# Antibody side chains at the surface of a Xanthomonas toxin

The target was a RelE/ParE family toxin from a Xanthomonas type II toxin-antitoxin system.

Target sequence: MALNYEQDALNDLKEIIRYGAENGLPSPQAYVAQLMASITVIAANPLIGRVGRVAGTRELVIAKTPYIAVYQVSGPNNANQDVRRVLHGSQKWP

The binder was an antibody Fv, starting as: VH: QLQLQESGPGLVKPSETLTLTCTVSGGSDPSSIYLWVWIRQPPGKGLEWIGHIDQLGRPFYNPSLKSRVTVSVDTSKNQFSLKLNSVAATDTALYYCARGDIPNKKRVRVIWGQGTLVTVSS VL: QSALTQPASVSGSPGQSITISCTGTSSDVEDLDRVSWYQQHPGKAPELMIYKVSKRPSGVSDRFSGSKSGNTASLTISGLQAEDEADYYCSSRANSDSVVFGGGTKLTVL

The site centred on the toxin's G24 to S27 loop and its flanking helices, which carried Y19 to N23 on one side and Y31 and Q34 on the other. It also took in A63 to Y67 and H88 to S90.

Antibody residues are marked heavy or light, and numbering is sequential along each chain. All structures and binding effects were computed, and none has been tested experimentally. Each candidate was compared with the template, the best design up to that point.

## Candidate 1

The heavy chain took D to M at position 54 and Q to M at position 55, and predicted binding was weaker than the template's. In CDR-H2, heavy D54 had only grazed toxin Y31, while heavy Q55 had hydrogen-bonded to toxin Y31 and the K64 backbone. Methionine is a poor substitute for a hydrogen-bonding amide, but with no reliable pose, neither edit could be singled out.

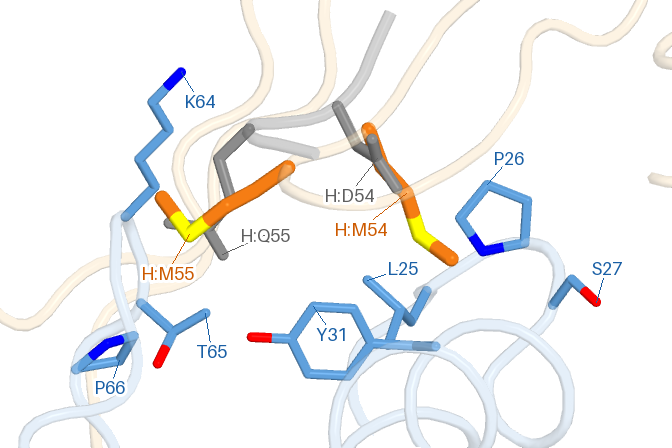
Heavy D to M at position 54 and Q to M at position 55 near toxin Y31 and K64, with old side chains gray, new ones orange and toxin residues blue. Throughout, dashed lines are the polar contacts of just the one model drawn; the description keeps to bonds found in a majority of the models.

## Candidate 2

According to the model, heavy S to W at position 31 with heavy P to Y at position 103 likely diminished binding greatly. The old residues had made backbone hydrogen bonds to toxin H88 and Y19, respectively. The variant could not be placed with confidence, leaving the cause open.

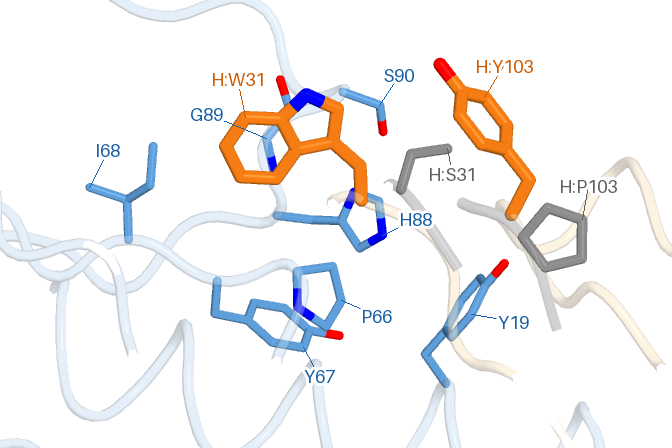
Heavy S to W at position 31 and P to Y at position 103, with toxin Y19, P66, H88 and S90.

## Candidate 3

The heavy chain received G to R at position 100 and P to Y at position 103, and the predicted outcome was a large improvement. In CDR-H3, heavy G100 had lacked any lasting contact, whereas arginine hydrogen-bonded to the toxin N23 backbone. Heavy Y103 exchanged proline's backbone bond to toxin Y19 for packing against Y19 and H88 and a hydrogen bond to S90.

Elsewhere, heavy L56 picked up toxin K64 and heavy I102 picked up G24, while heavy Q55 lost its hydrogen bonds and heavy I33 left toxin L25. Both longer side chains plausibly helped by reaching more surface, though this comparison could not separate them. The pair was carried forward.

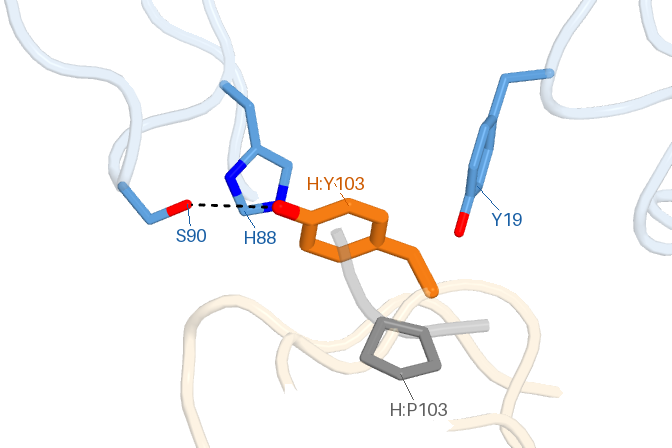
Heavy P to Y at position 103, with toxin Y19, H88 and S90.

## Candidate 4

For heavy S to R at position 31 with heavy Y to V at position 103, the computed call was weakened binding. Heavy R31 kept the backbone bond to toxin H88 and added packing against H88 and S90. Heavy V103 touched only toxin Y19, giving up tyrosine's contacts with H88 and S90. The shorter reach may have cost more than the arginine supplied.

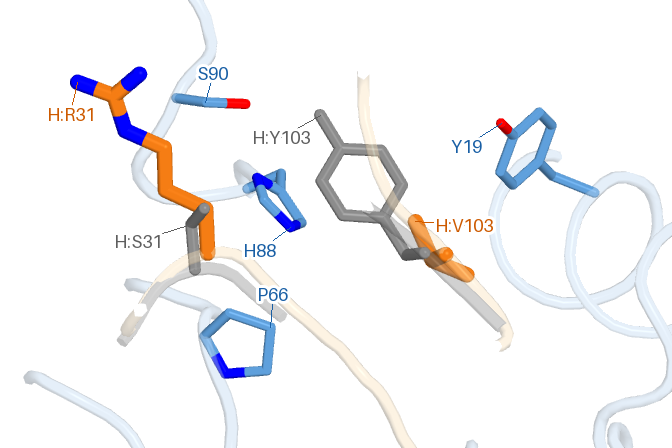
Heavy S to R at position 31 and Y to V at position 103, with toxin Y19, H88 and S90.

## Candidate 5

With I to P at heavy position 33, the modelled hold on the toxin became far looser. This CDR-H1 isoleucine had rested against toxin P66 and Y67. Proline may have removed that packing or distorted the loop, but there was no dependable pose to check.

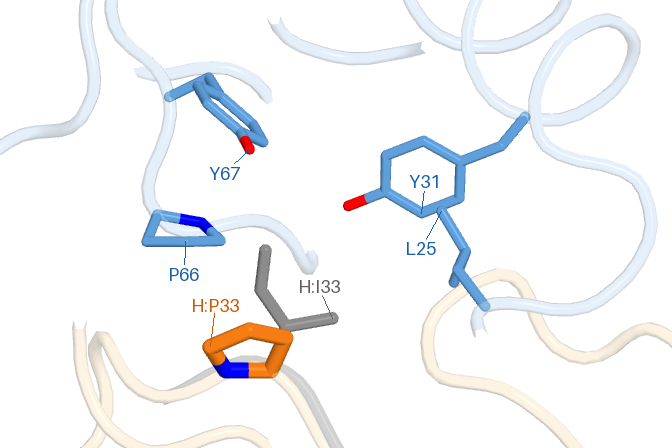
Heavy I to P at position 33, laid onto the template's pose, with toxin P66 and Y67.

## Candidate 6

The variant with D to M at light position 97 was predicted to bind far more weakly than the template. The CDR-L3 aspartate had packed against toxin P26 and hydrogen-bonded to S27, whereas methionine merely brushed S27. That serine appeared to need a polar partner.

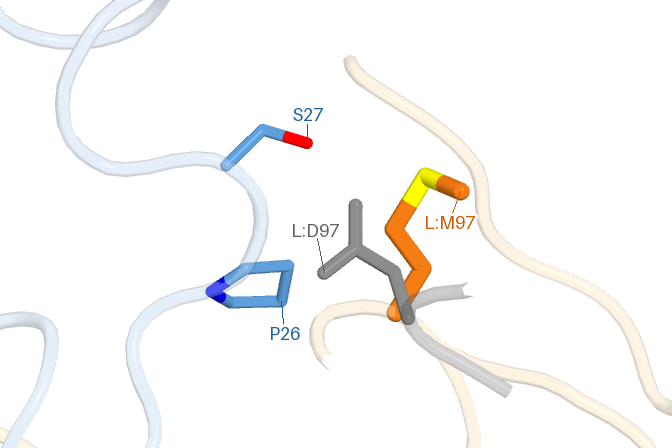
Light D to M at position 97, with toxin P26 and S27.

## Candidate 7

The model indicated that heavy R to L at position 58 with heavy Y to M at position 103 likely reduced binding sharply. Heavy R58 had hydrogen-bonded to the backbone of toxin P26 and S27 while lying against Y31 and Q34, and heavy Y103 had bridged toxin Y19, H88 and S90. Neither new side chain could be expected to reproduce those hydrogen bonds, although no trustworthy pose emerged to show what happened.

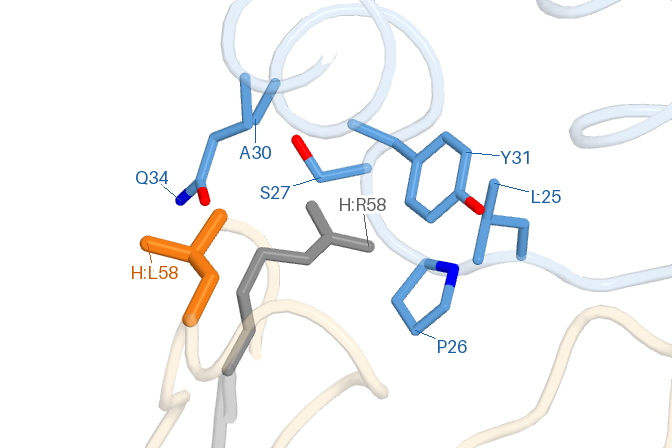
Heavy R to L at position 58, with toxin P26, S27, Y31 and Q34.

## Candidate 8

The heavy edits were R to Y at position 100 and Y to S at position 103, and the result was a steep predicted decline. They removed the arginine that bonded to the toxin N23 backbone and the ring that lay against toxin Y19 and H88. Either loss could have mattered, and the new contacts remained uncertain.

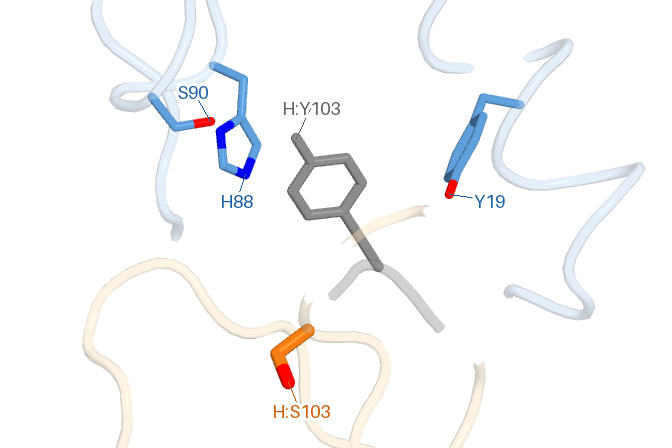
Heavy Y to S at position 103, laid onto the template's pose, with toxin Y19, H88 and S90.

## Candidate 9

For L to F at heavy position 56, the prediction was greatly weakened binding. Leucine had sat against toxin Y31, Q34 and K64. Phenylalanine kept Y31 and Q34 but traded K64 for L35 and T65, and heavy Q55 regained its bond to the toxin K64 backbone. These contacts did not explain the drop, though the ring may have been too bulky to fit comfortably.

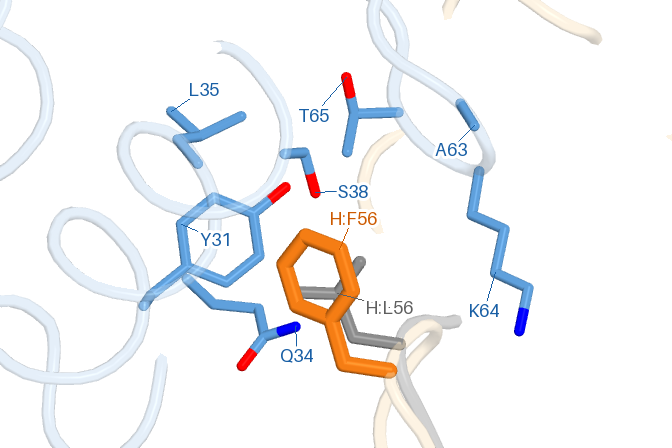
Heavy L to F at position 56, with toxin Y31, Q34, L35, K64 and T65.

## Candidate 10

With S to W at heavy position 31, the predicted hold tightened. Tryptophan preserved the backbone bond to toxin H88 and spread across P66, H88, G89 and S90, presumably burying surface that serine could not cover. The edit joined the template.

This sequence differed from candidate 2 only in having arginine rather than glycine at heavy position 100. The two aromatic residues thus appeared to depend on that arginine to work well together.

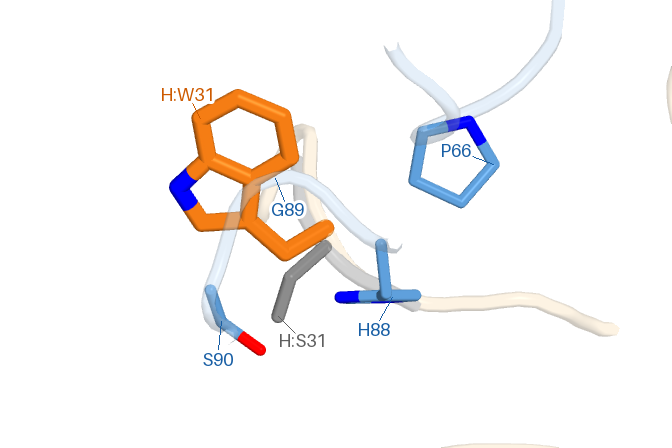
Heavy S to W at position 31, with toxin P66, H88, G89 and S90.

## Candidate 11

The variant combining L to Y at heavy position 56 and K to R at light position 52 had far weaker computed binding than the template. Heavy L56 had contacted toxin Y31, Q34 and K64. Light K52, in CDR-L2, had formed a salt bridge with toxin E22 and a hydrogen bond to N23. No convincing pose was found. Another ring at heavy position 56 recalled candidate 9, but the arginine could also have contributed.

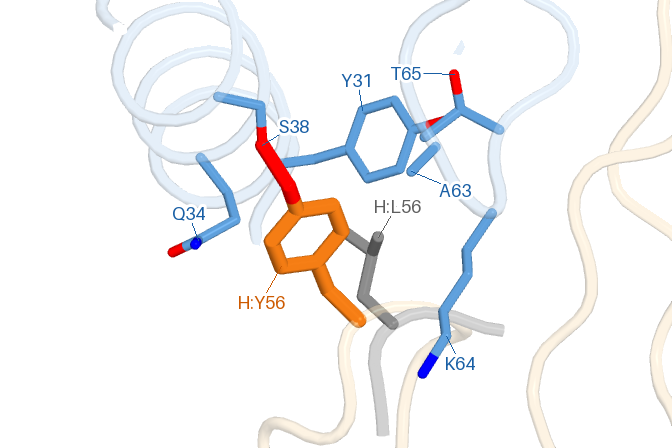
Heavy L to Y at position 56, with toxin Y31, Q34 and K64.

## Candidate 12

By the model's account, K to N at heavy position 105 likely diminished binding. The CDR-H3 lysine had only skimmed toxin S90, and asparagine made no persistent contact. However, heavy I33 lost toxin Y67, heavy I102 lost G24 and heavy Y103 lost H88, suggesting that the lysine helped position other residues.

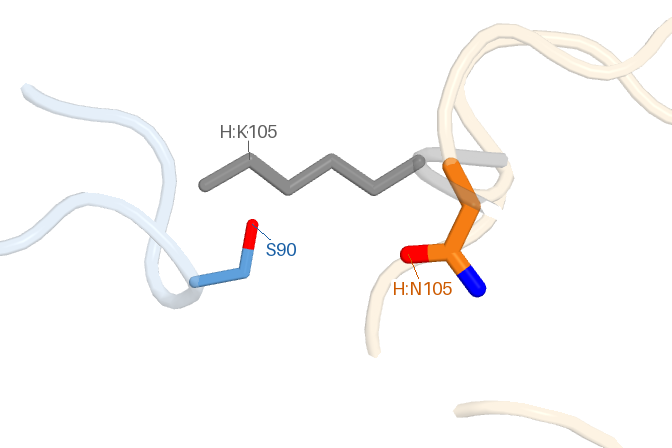
Heavy K to N at position 105, with toxin S90.

## Candidate 13

The light chain received R to L at position 93, and predicted binding improved. In the template, this CDR-L3 arginine had hydrogen-bonded to the toxin A21 backbone. Leucine instead settled against toxin G24, while light K52 gained packing against N23 and light D97 against P26. Glycine leaves its backbone exposed, and a compact nonpolar neighbour may have covered it better. The edit was kept.

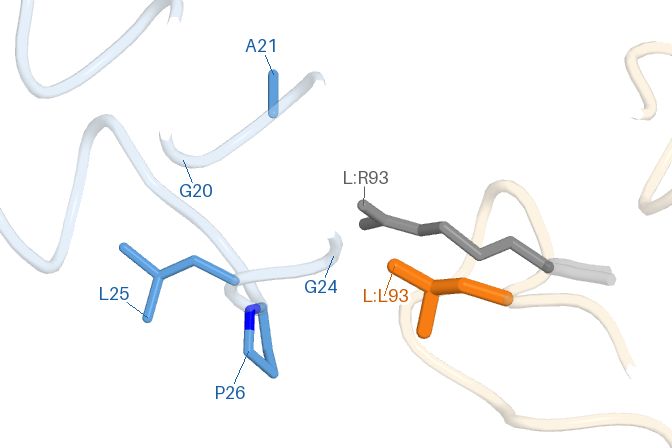
Light R to L at position 93, with toxin A21, G24 and P26.

## Candidate 14

For L to I at heavy position 35, the computed verdict was much weaker binding. The CDR-H1 leucine had pressed against toxin P26, but isoleucine scarcely reached L25 or P26. Heavy I33, L56 and F60 also lost toxin Y67, K64 and S27, respectively. Branching closer to the backbone seemed enough to upset the wider fit.

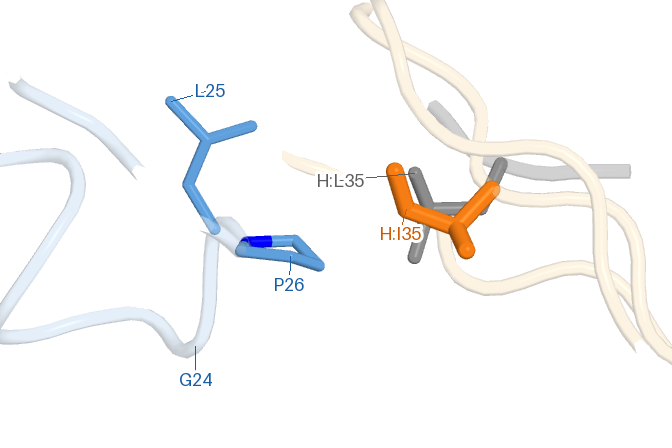
Heavy L to I at position 35, with toxin G24, L25 and P26.

## Candidate 15

With Y to Q at heavy position 103, the modelled hold loosened. A backbone bond to toxin Y19 replaced tyrosine's contacts with Y19, H88 and S90. Heavy N104 took over toxin H88 and S90, and heavy I102 exchanged G24 for Y19, while heavy L56 and light R34 lost packing against K64 and E22, respectively. The rearrangement apparently did not make up for the ring.

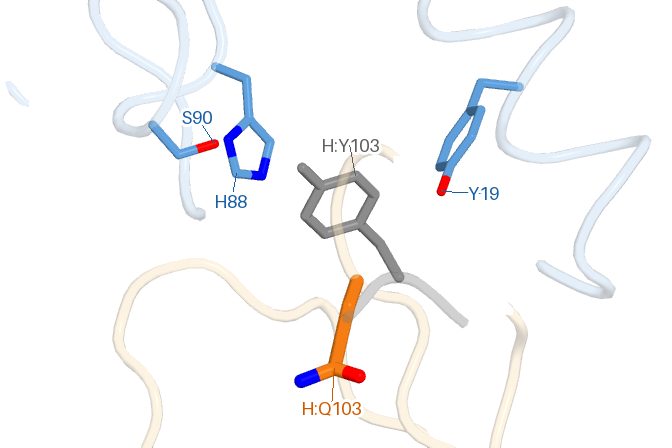
Heavy Y to Q at position 103, with toxin Y19, H88 and S90.

## What the target wanted

Candidate 13 was the best overall, with far better predicted binding than the start. It carried heavy S to W at position 31, G to R at position 100 and P to Y at position 103, plus light R to L at position 93.

Final sequence: VH: QLQLQESGPGLVKPSETLTLTCTVSGGSDPWSIYLWVWIRQPPGKGLEWIGHIDQLGRPFYNPSLKSRVTVSVDTSKNQFSLKLNSVAATDTALYYCARRDIYNKKRVRVIWGQGTLVTVSS VL: QSALTQPASVSGSPGQSITISCTGTSSDVEDLDRVSWYQQHPGKAPELMIYKVSKRPSGVSDRFSGSKSGNTASLTISGLQAEDEADYYCSSLANSDSVVFGGGTKLTVL

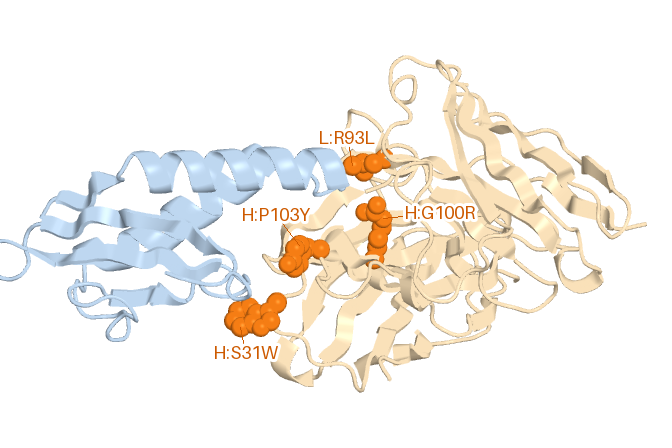
The final complex, with the toxin pale blue, the antibody pale orange and side chains that differ from the start as orange spheres.

The predictions favored tryptophan at heavy position 31 and tyrosine at heavy position 103, covering toxin H88 and S90. That pairing did well with heavy R100, although the arginine was not among the final direct contacts. Around the toxin's G24 to S27 loop, they favored close packing from heavy L35 and light L93, with hydrogen bonds from light D97 and probably heavy R58. Heavy H52, F60 and I102 also lined this loop but were never varied. On the flanks, heavy I33 and L56 supplied aliphatic packing, while light R34 and K52 offered basic side chains near toxin E22.

The predictions argued against proline at heavy position 33, isoleucine at heavy 35, aromatic bulk at heavy 56, losing the ring at heavy 103 and methionine at light 97. They also favored keeping heavy K105 over asparagine, despite how little it touched the toxin.